Client: My target is an SRPBCC domain-containing protein from Bacteroidota: MKPEKDINKIGLTKDSGYQVGARKTYAVSIEEAWDFLVSERGLNLWLGTINPEVIKVKKTFETAEAAQGKMTVFSPYSHLRMKWQPAGWQHNSTLQIRVIPSKGKTTISVHQDHLLNSAQREEMKAHWQQVLEMFKKELPC

My starting design is a 93-residue minibinder: SPLTRAERLEIIRILRAMYERALAELAAQLNPDMDPDERQRIERAYYKLAGLAEEAISEIRQGDKDGAREVVEEMKRDFPDEPEAGELLRRLQ

Predicted starting complex, target first:
């Protein structure tokens, strides 16, 4: 008689490093949220001063503020994944941003991994809280 | 040595199944009364696994076998209990 198998939760090791997450729900469509997020104006709020046309999957890019990045996954109207070295940093973090349907509204969900220490985590926490609040002022309703 | 078409398709099938399972398991664990910090911890874990699987698929489709292997090595390191990572690494030798 075989025992019933446990449903195991995903086992992310605690050696995975420092991370931050943030989310906010807006009264807009997926299309509106996504188009703003990846527009020049949206990028200027969260990534830096950059022409969206220079961002290509597998290509490194640099903002006017000297932040560096590399888009590794770009799935329009769903999510993006990229390597991101904010200005003044000496290493890449990994960033994922998703737009998620939420009862007729849209949630923008941010997760950033590969932070080196608690100081970087607090810096990014403040950054994403501010960004998501600024998105509230910019997105149409 | 480059992967054949059949090898690429089988690797992508495994990775897509991992991606879909991660998202389905995430959805099963979330509820509206959940503590926000617990929700964030769970979302981080599942979105990290799903993101790695999808990035590996992207590397395979672009013909970058070494890039795919690096992604799966991170997957195995961060998710040591995930059974498919070892099998994927063998296929990506």
């Amino acid at each position: 008689m075989k025992p019933e198998k446990d449903i195991n939760k995903i086992g992310l090791t605690k050696d995975s490093g420092y991370q931050v997450g943030a989310r906010k729900t807006y009264a807009v469509s997926i299309e509106e949220a996504w188009d703003f997020l990846v527009s020049e104006r949206g990028l200027n709020l969260w990534l830096g001063t950059i022409n969206p046309e220079v961002i290509k999957v597998k290509k490194t890019f640099e903002t006017a503020e000297a932040a560096q990045g590399k888009m590794t996954v770009f799935s329009p109207y769903s999510h993006l994944r990229m390597k991101w070295q904010p200005a003044g940093w000496q290493h890449n973090s990994t960033l994922q941003i998703r737009v998620i349907p939420s009862k007729g509204k849209t949630t923008i969900s941010v997760h950033q991994d590969h932070l080196l220490n608690s100081a970087q985590r607090e810096e990014m926490k403040a950054h994403w809280q501010q960004v998501l609040e600024m998105f509230k002022k910019e997105l149409p309703c | 040595s480059p992967l054949t078409r059949a090898e690429r398709l089988e690797i992508i099938r495994i990775l897509r199944a991992m991606y879909e399972r991660a998202l389905a398991e995430l959805a099963a664990q979330l509820n509206p009364d959940m503590d926000p910090d617990e929700r964030q911890r769970i979302e981080r874990a599942y979105y990290k696994l799903a993101g790695l699987a999808e990035e590996a698929i992207s590397e395979i489709r672009q013909g970058d076998k070494d890039g795919a292997r690096e992604v799966v090595e991170e997957m195995k390191r961060d998710f040591p209990d995930e059974p498919e990572a070892g099998e994927l690494l063998r296929r990506l030798q």

Where does it sit?

Consultant: Its second helix lies across target strands bearing Arg23, His79, Arg81, Gln96 and Asp113. Target loops supply Ile10, Leu12 and Thr13 on one side and Lys58 on another. All structures and binding effects we discuss are computed, not measured.

Client: Binder Glu7, in helix 1, has no lasting target contact. What does Glu7Gln do to binding?

Consultant: Nothing notable; predicted binding holds steady. Gln7 also stays clear of the target, so the starting sequence remains our working design.

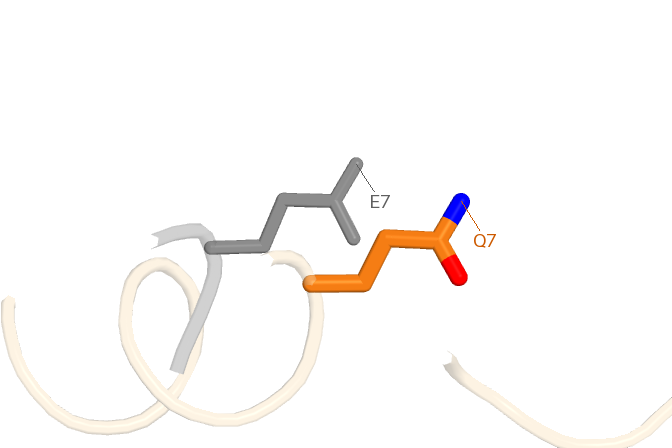
Glu7Gln, with the old side chain gray and the new orange; target residues, blue in other close-ups, are too distant to appear. The close-ups each come from a single predicted structure, whose polar contacts are dashed; the text goes by what most predictions agree on, which may be fewer bonds.

Client: In helix 2, Glu54 touches target Val73 and hydrogen-bonds to His79, while Glu55 touches target Thr72 and salt-bridges to Arg81. Is binding gained or reduced with Glu54Ala+Glu55Arg?

Consultant: Sharply reduced in the prediction, with no reliable placement of the binder. Arginine may repel target Arg81, but the two substitutions cannot be separated here.

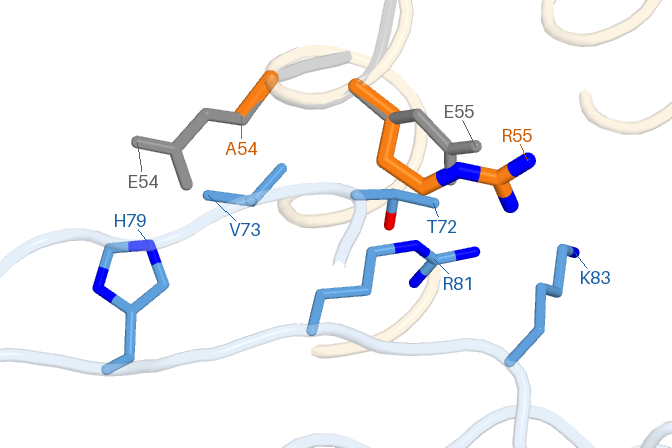
Glu54Ala+Glu55Arg overlaid on the earlier pose, beside target Thr72, Val73, His79 and Arg81.

Client: Is Glu55Asn alone, replacing that partner of target Arg81, an upgrade?

Consultant: No, a large predicted downgrade, again without a trustworthy pose. Asparagine is shorter and neutral, suggesting that this position needs glutamate's reach, charge or both.

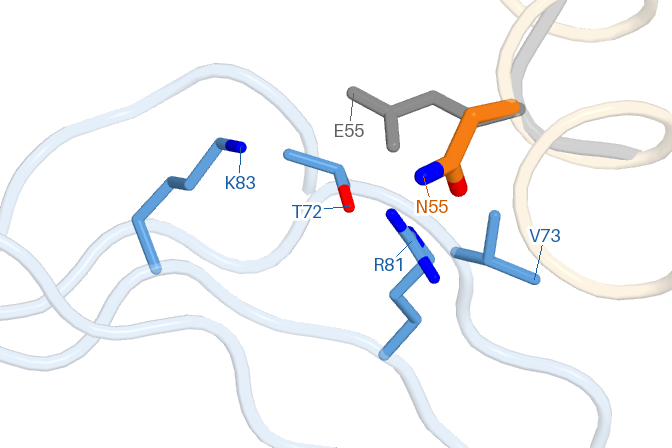
Glu55Asn overlaid on the earlier pose, beside target Thr72, Arg81 and Lys83.

Client: Gly51, in helix 2, just grazes target Arg81 and Gln96. Would Gly51Ala bind any differently from the working design?

Consultant: Yes, more weakly, as modelled. Ala51 also brushes target Val73, and binder Glu74 gains a salt bridge to target Arg81, but binder Tyr47 loses its backbone hydrogen bond to target Gln96. Even a methyl group may keep the helix from settling closely.

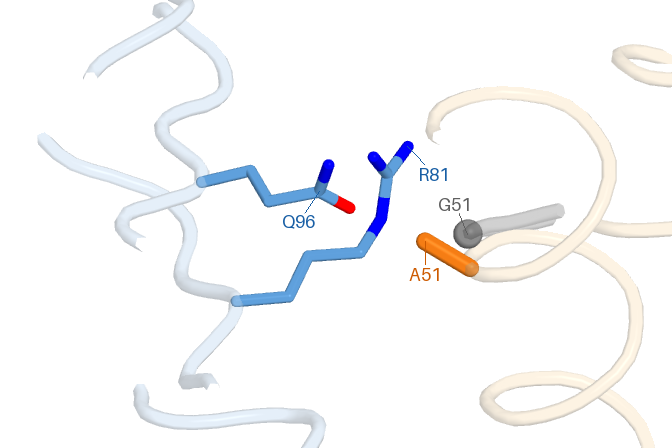
Gly51Ala with target Arg81 and Gln96.

Client: Arg44, in helix 2, touches target Gln19 and salt-bridges to Asp113; binder loop residue Phe79 rests on target Ile10 and Leu12. What is the expected outcome of Arg44Lys+Phe79Glu?

Consultant: Binding is expected to diminish. Lys44 touches only target His111, Glu79 keeps only target Ile10, and binder Asp78 loses its backbone bond to target Thr13. A charge probably suits that hydrophobic patch poorly, though either substitution could be responsible.

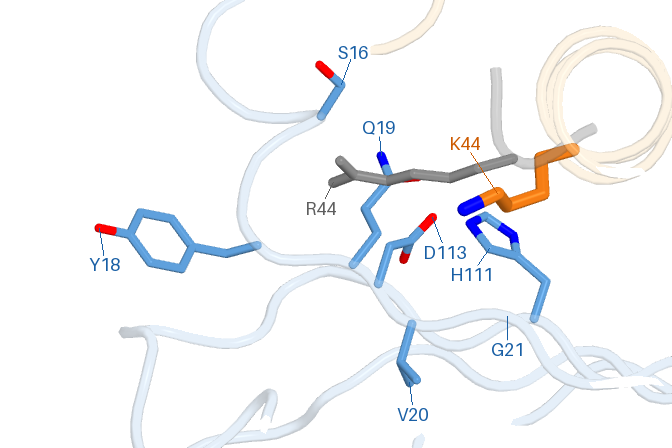
Arg44Lys with target Gln19, His111 and Asp113.

Client: Besides its backbone bond, Tyr47 in helix 2 lies against target Arg98 and His111. Is binding lower or higher after Tyr47Asn?

Consultant: Lower, by prediction. Asn47 only skims target Gln96 and Arg98, and the backbone bond is gone. A small polar side chain seems unable to replace the ring's broad surface.

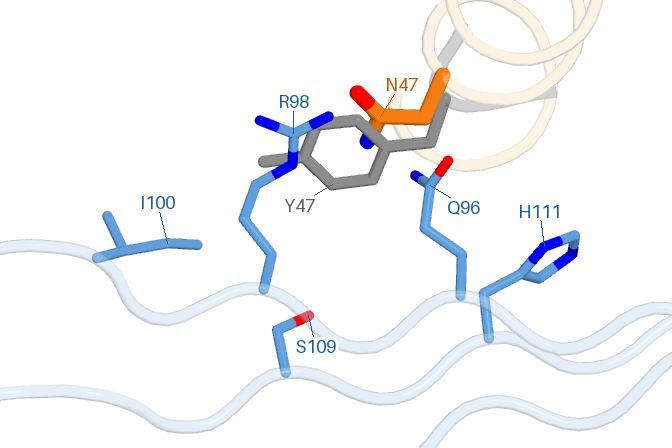
Tyr47Asn with target Gln96, Arg98 and His111.

Client: Glu59 in helix 2 and Asp64 in the following loop both salt-bridge to target Lys58. What does Glu59Ile+Asp64Asn do?

Consultant: It greatly weakens predicted binding, and no convincing complex emerges. Removing both negative charges plausibly releases this end of the helix, although neither substitution is tested alone.

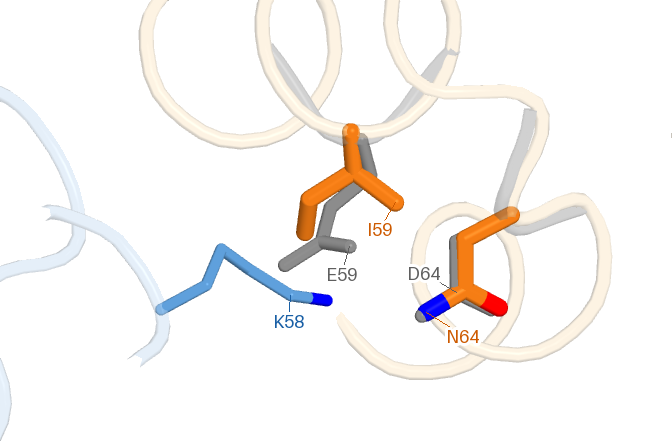
Glu59Ile+Asp64Asn overlaid on the earlier pose, beside target Lys58.

Client: Arg77, in helix 3, scarcely reaches target Thr13. Is binding gained or reduced with Arg77Leu?

Consultant: Reduced, in the model. Leu77 has no stable target contact, and the binder shifts, separating its Ala45 from target Leu12 and breaking its Asp78 backbone bond to target Thr13. Arginine's own faint contact does not explain this.

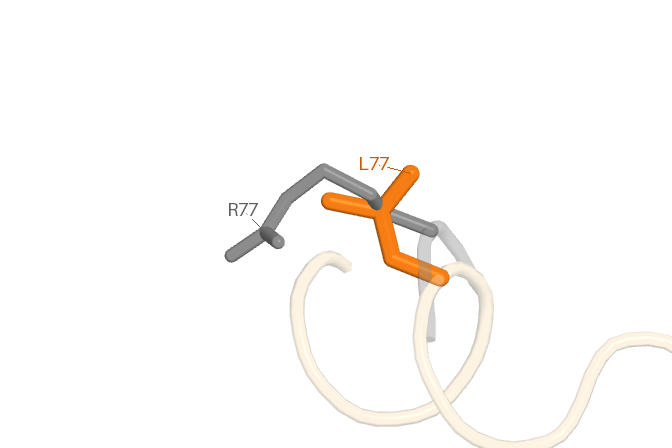
Arg77Leu, with no target residue near enough to draw.

Client: Gln62, at the end of helix 2, leans on target Lys58. Is Gln62Ala an upgrade?

Consultant: Yes, a predicted upgrade, and it enters the working design. Ala62 still touches target Lys58, so the contacts offer no clear explanation. Alanine favors helices and has no flexible side chain to immobilize, which might help.

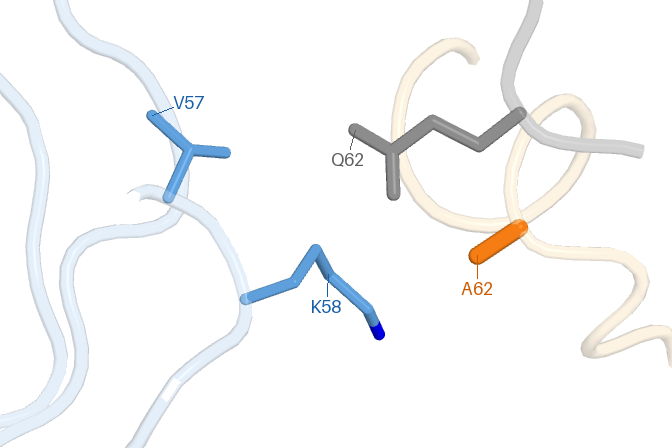
Gln62Ala with target Val57 and Lys58.

Client: Binder Phe79 now rests on target Ile10 alone. Would the Phe79Tyr mutant bind any differently?

Consultant: Yes, it is predicted to bind more weakly. Tyr79 keeps that contact, but helix 2 loses packing against target Gln19, Gly21 and Asp113. The added hydroxyl may be awkward to accommodate in hydrophobic surroundings.

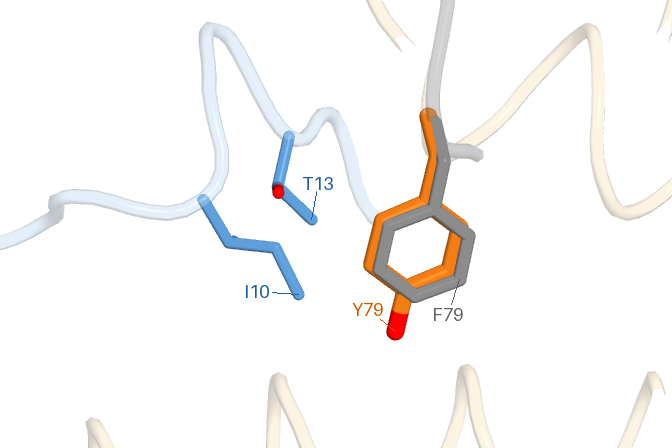
Phe79Tyr with target Ile10 and Thr13.

Client: Binder Arg44 currently hydrogen-bonds to target Gln19, touches His111 and salt-bridges to Asp113. What should I expect from Arg44Glu?

Consultant: Probably improved binding, the prediction says, so it joins Gln62Ala in the working design. Glu44 retains only the contact with target His111, while binder Glu74 and Asp78 now lie near the like-charged target Asp113. These contacts do not explain the gain, but arginine's salt bridge appears dispensable.

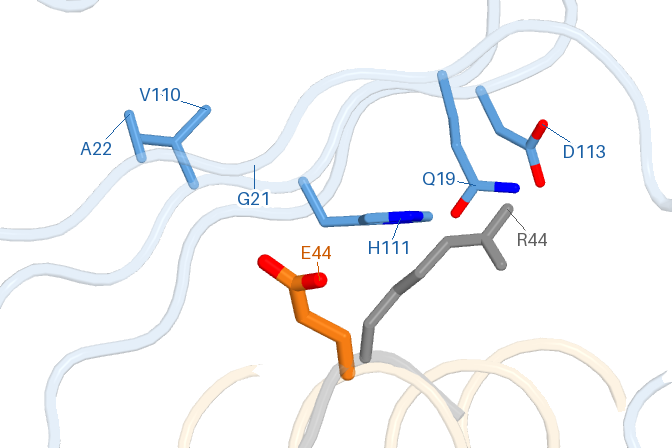
Arg44Glu with target Gln19, His111 and Asp113.

Client: Asp78, in helix 3, sits near that target aspartate and bonds backbone to backbone with target Thr13. Is binding lower or higher after Asp78Glu?

Consultant: Neither; computed binding is essentially the same. Glu78 loses the bond and merely brushes target Leu12, but it also leaves target Asp113, perhaps offsetting the loss. Asp78 stays.

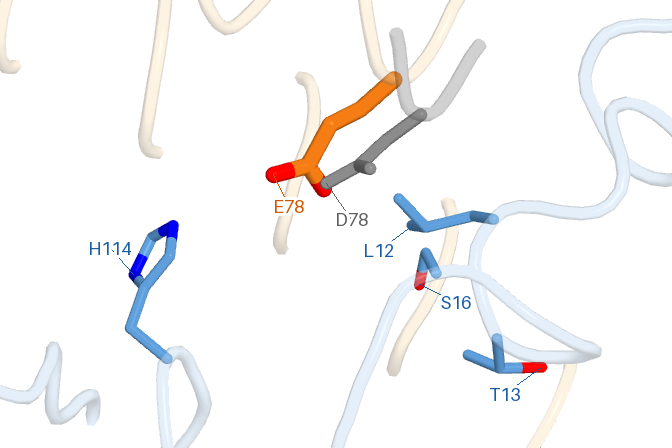
Asp78Glu with target Leu12 and Thr13.

Client: Gln29 in helix 1 touches target Lys9, and Tyr46 in helix 2 touches target Ile10. What does Gln29Gly+Tyr46Leu do?

Consultant: It weakens modelled binding severely. Neither new residue holds a target contact, and binder Leu49 and Phe79 also let go of target Ile10. The hydrophobic cluster seems to unravel, whether from losing the ring, from glycine loosening helix 1, or both.

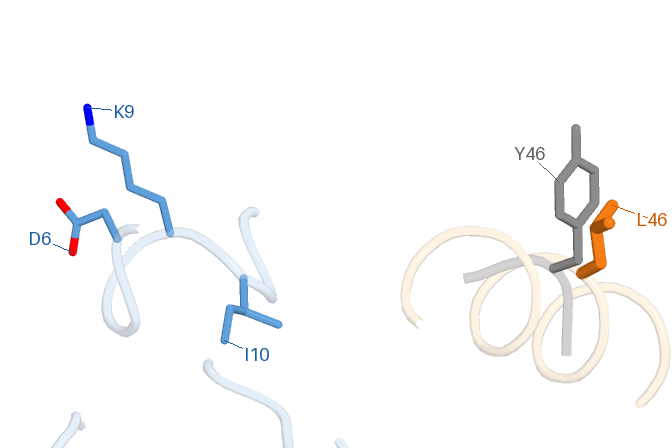
Tyr46Leu with target Lys9 and Ile10.

Client: Binder Glu54 meets target Val73 and His79, while Ala62 now only grazes target Lys58. Is binding gained or reduced with Glu54Val+Ala62Lys?

Consultant: Predicted binding is greatly reduced, with no dependable pose. Valine's side chain cannot hydrogen-bond to target His79, and lysine may repel target Lys58. Both mutants lacking Glu54 fare badly, but each carries another suspect substitution.

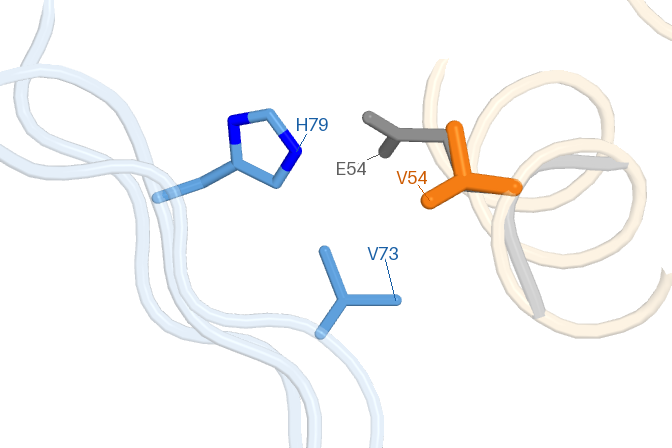
Glu54Val overlaid on the earlier pose, beside target Val73 and His79.

Client: In helix 2, Lys48 salt-bridges to target Asp113, and Leu52 lightly touches target Arg81. Is Lys48Ser+Leu52Arg an upgrade?

Consultant: No, more of a predicted sidegrade, and it is not kept. Ser48 makes only glancing contacts, while Arg52 takes over the bridge to target Asp113 but lies near the positive target Arg81. The gains and losses may cancel.

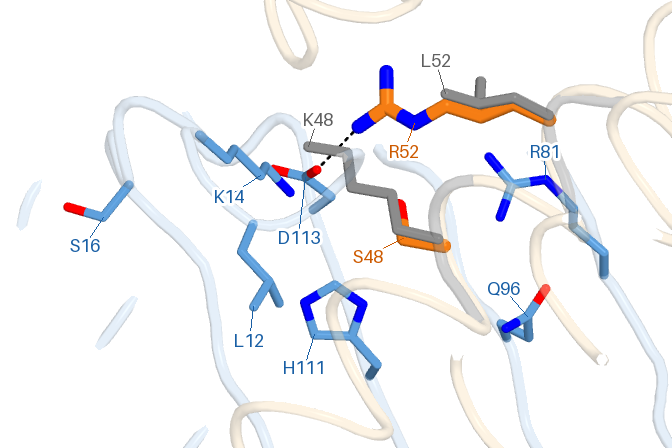
Lys48Ser+Leu52Arg with target Arg81, Gln96, His111 and Asp113.

Client: Would Lys48Glu, reversing the charge facing target Asp113, leave binding any different?

Consultant: No, essentially no different in the model, so Lys48 stays. Glu48 sits near that aspartate but salt-bridges to target Arg81 and hydrogen-bonds to target Gln96, while the backbone bond to target Thr13 is lost. With both charges nearby, this position seems able to find a partner either way.

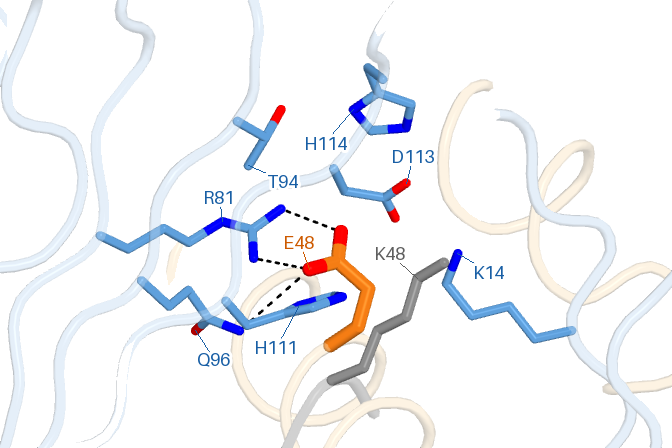
Lys48Glu with target Lys14, Arg81, Gln96 and Asp113.

Client: Binder Tyr47 currently engages target Gln96 and Arg98, and Asp78 still bonds to target Thr13. What is the expected outcome of Tyr47Leu+Asp78Arg?

Consultant: Diminished binding is expected. Arg78 keeps its backbone bond, salt-bridges to target Asp113 and hydrogen-bonds to the backbone of target Ser16. Leu47 touches target Arg98 but loses the bond to Gln96. Given Tyr47Asn, losing the ring is the likelier cause, although this pair cannot prove it.

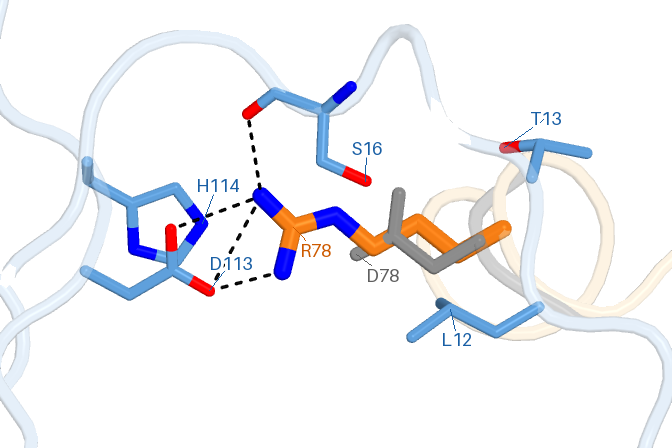
Asp78Arg with target Thr13, Ser16 and Asp113.

Client: Binder Glu44 touches target His111, and Glu59 salt-bridges to target Lys58. Is binding lower or higher after Glu44His+Glu59Asp?

Consultant: Higher, as computed, and both are kept. His44 lies against target Gln19 and Asp113, and Asp59 preserves the salt bridge. Binder Gln40 gains a hydrogen bond to target Gln19, Tyr47 regains target His111, and the helix 3 acids no longer crowd target Asp113. A largely neutral ring may suit that aspartate's neighborhood, but neither substitution can be credited alone.

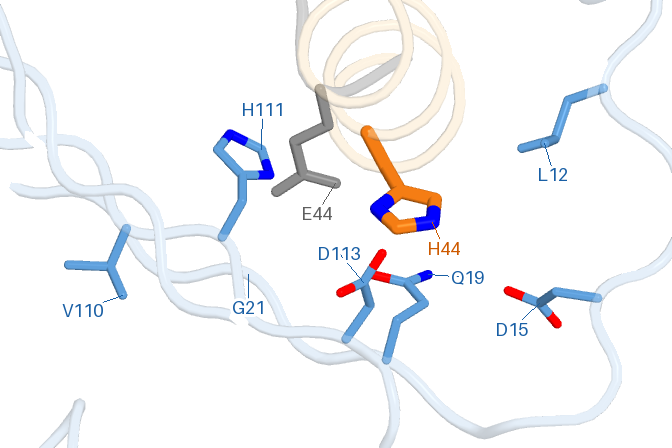
Glu44His with target Gln19, His111 and Asp113.

Client: Which design comes out best overall?

Consultant: The one carrying Arg44His+Glu59Asp+Gln62Ala relative to the start, with far better predicted binding: SPLTRAERLEIIRILRAMYERALAELAAQLNPDMDPDERQRIEHAYYKLAGLAEEAISDIRAGDKDGAREVVEEMKRDFPDEPEAGELLRRLQ

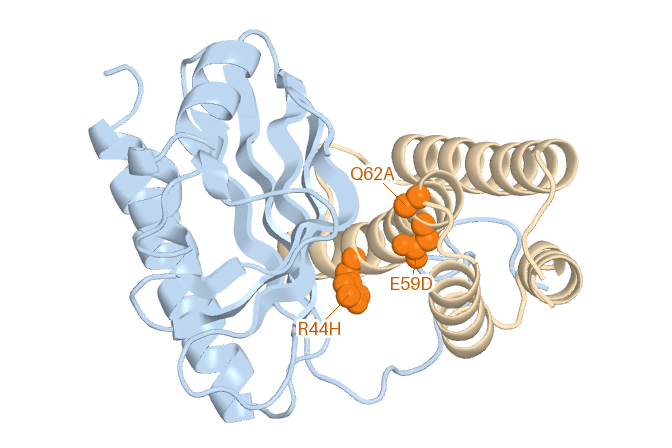
The final complex, with the target pale blue, the binder pale orange and the side chains changed by Arg44His+Glu59Asp+Gln62Ala as orange spheres.

Client: So what does this target want from a binder?

Consultant: The predictions favor a helix with well-placed acids: Glu55 for target Arg81, probably Glu54 for target His79, and negative charge at 59 or 64 for target Lys58. Binder Glu43 also pairs with target Arg23, though no mutant tests it. They favor aromatic Tyr47 against target Arg98 and His111, glycine at 51 and a small alanine at 62. Binder Tyr46, Leu49 and Phe79 supply a hydrophobic cluster around target Ile10. At binder position 44, glutamate outperforms arginine, and histidine together with Asp59 does better still. Position 48 accepts either charge.

The predictions argue against stripping away those acids, replacing Tyr47 with something smaller, enlarging Gly51, making position 79 more polar or combining Gln29Gly with Tyr46Leu. They also disfavor leucine at 77, even though the original arginine hardly meets the target.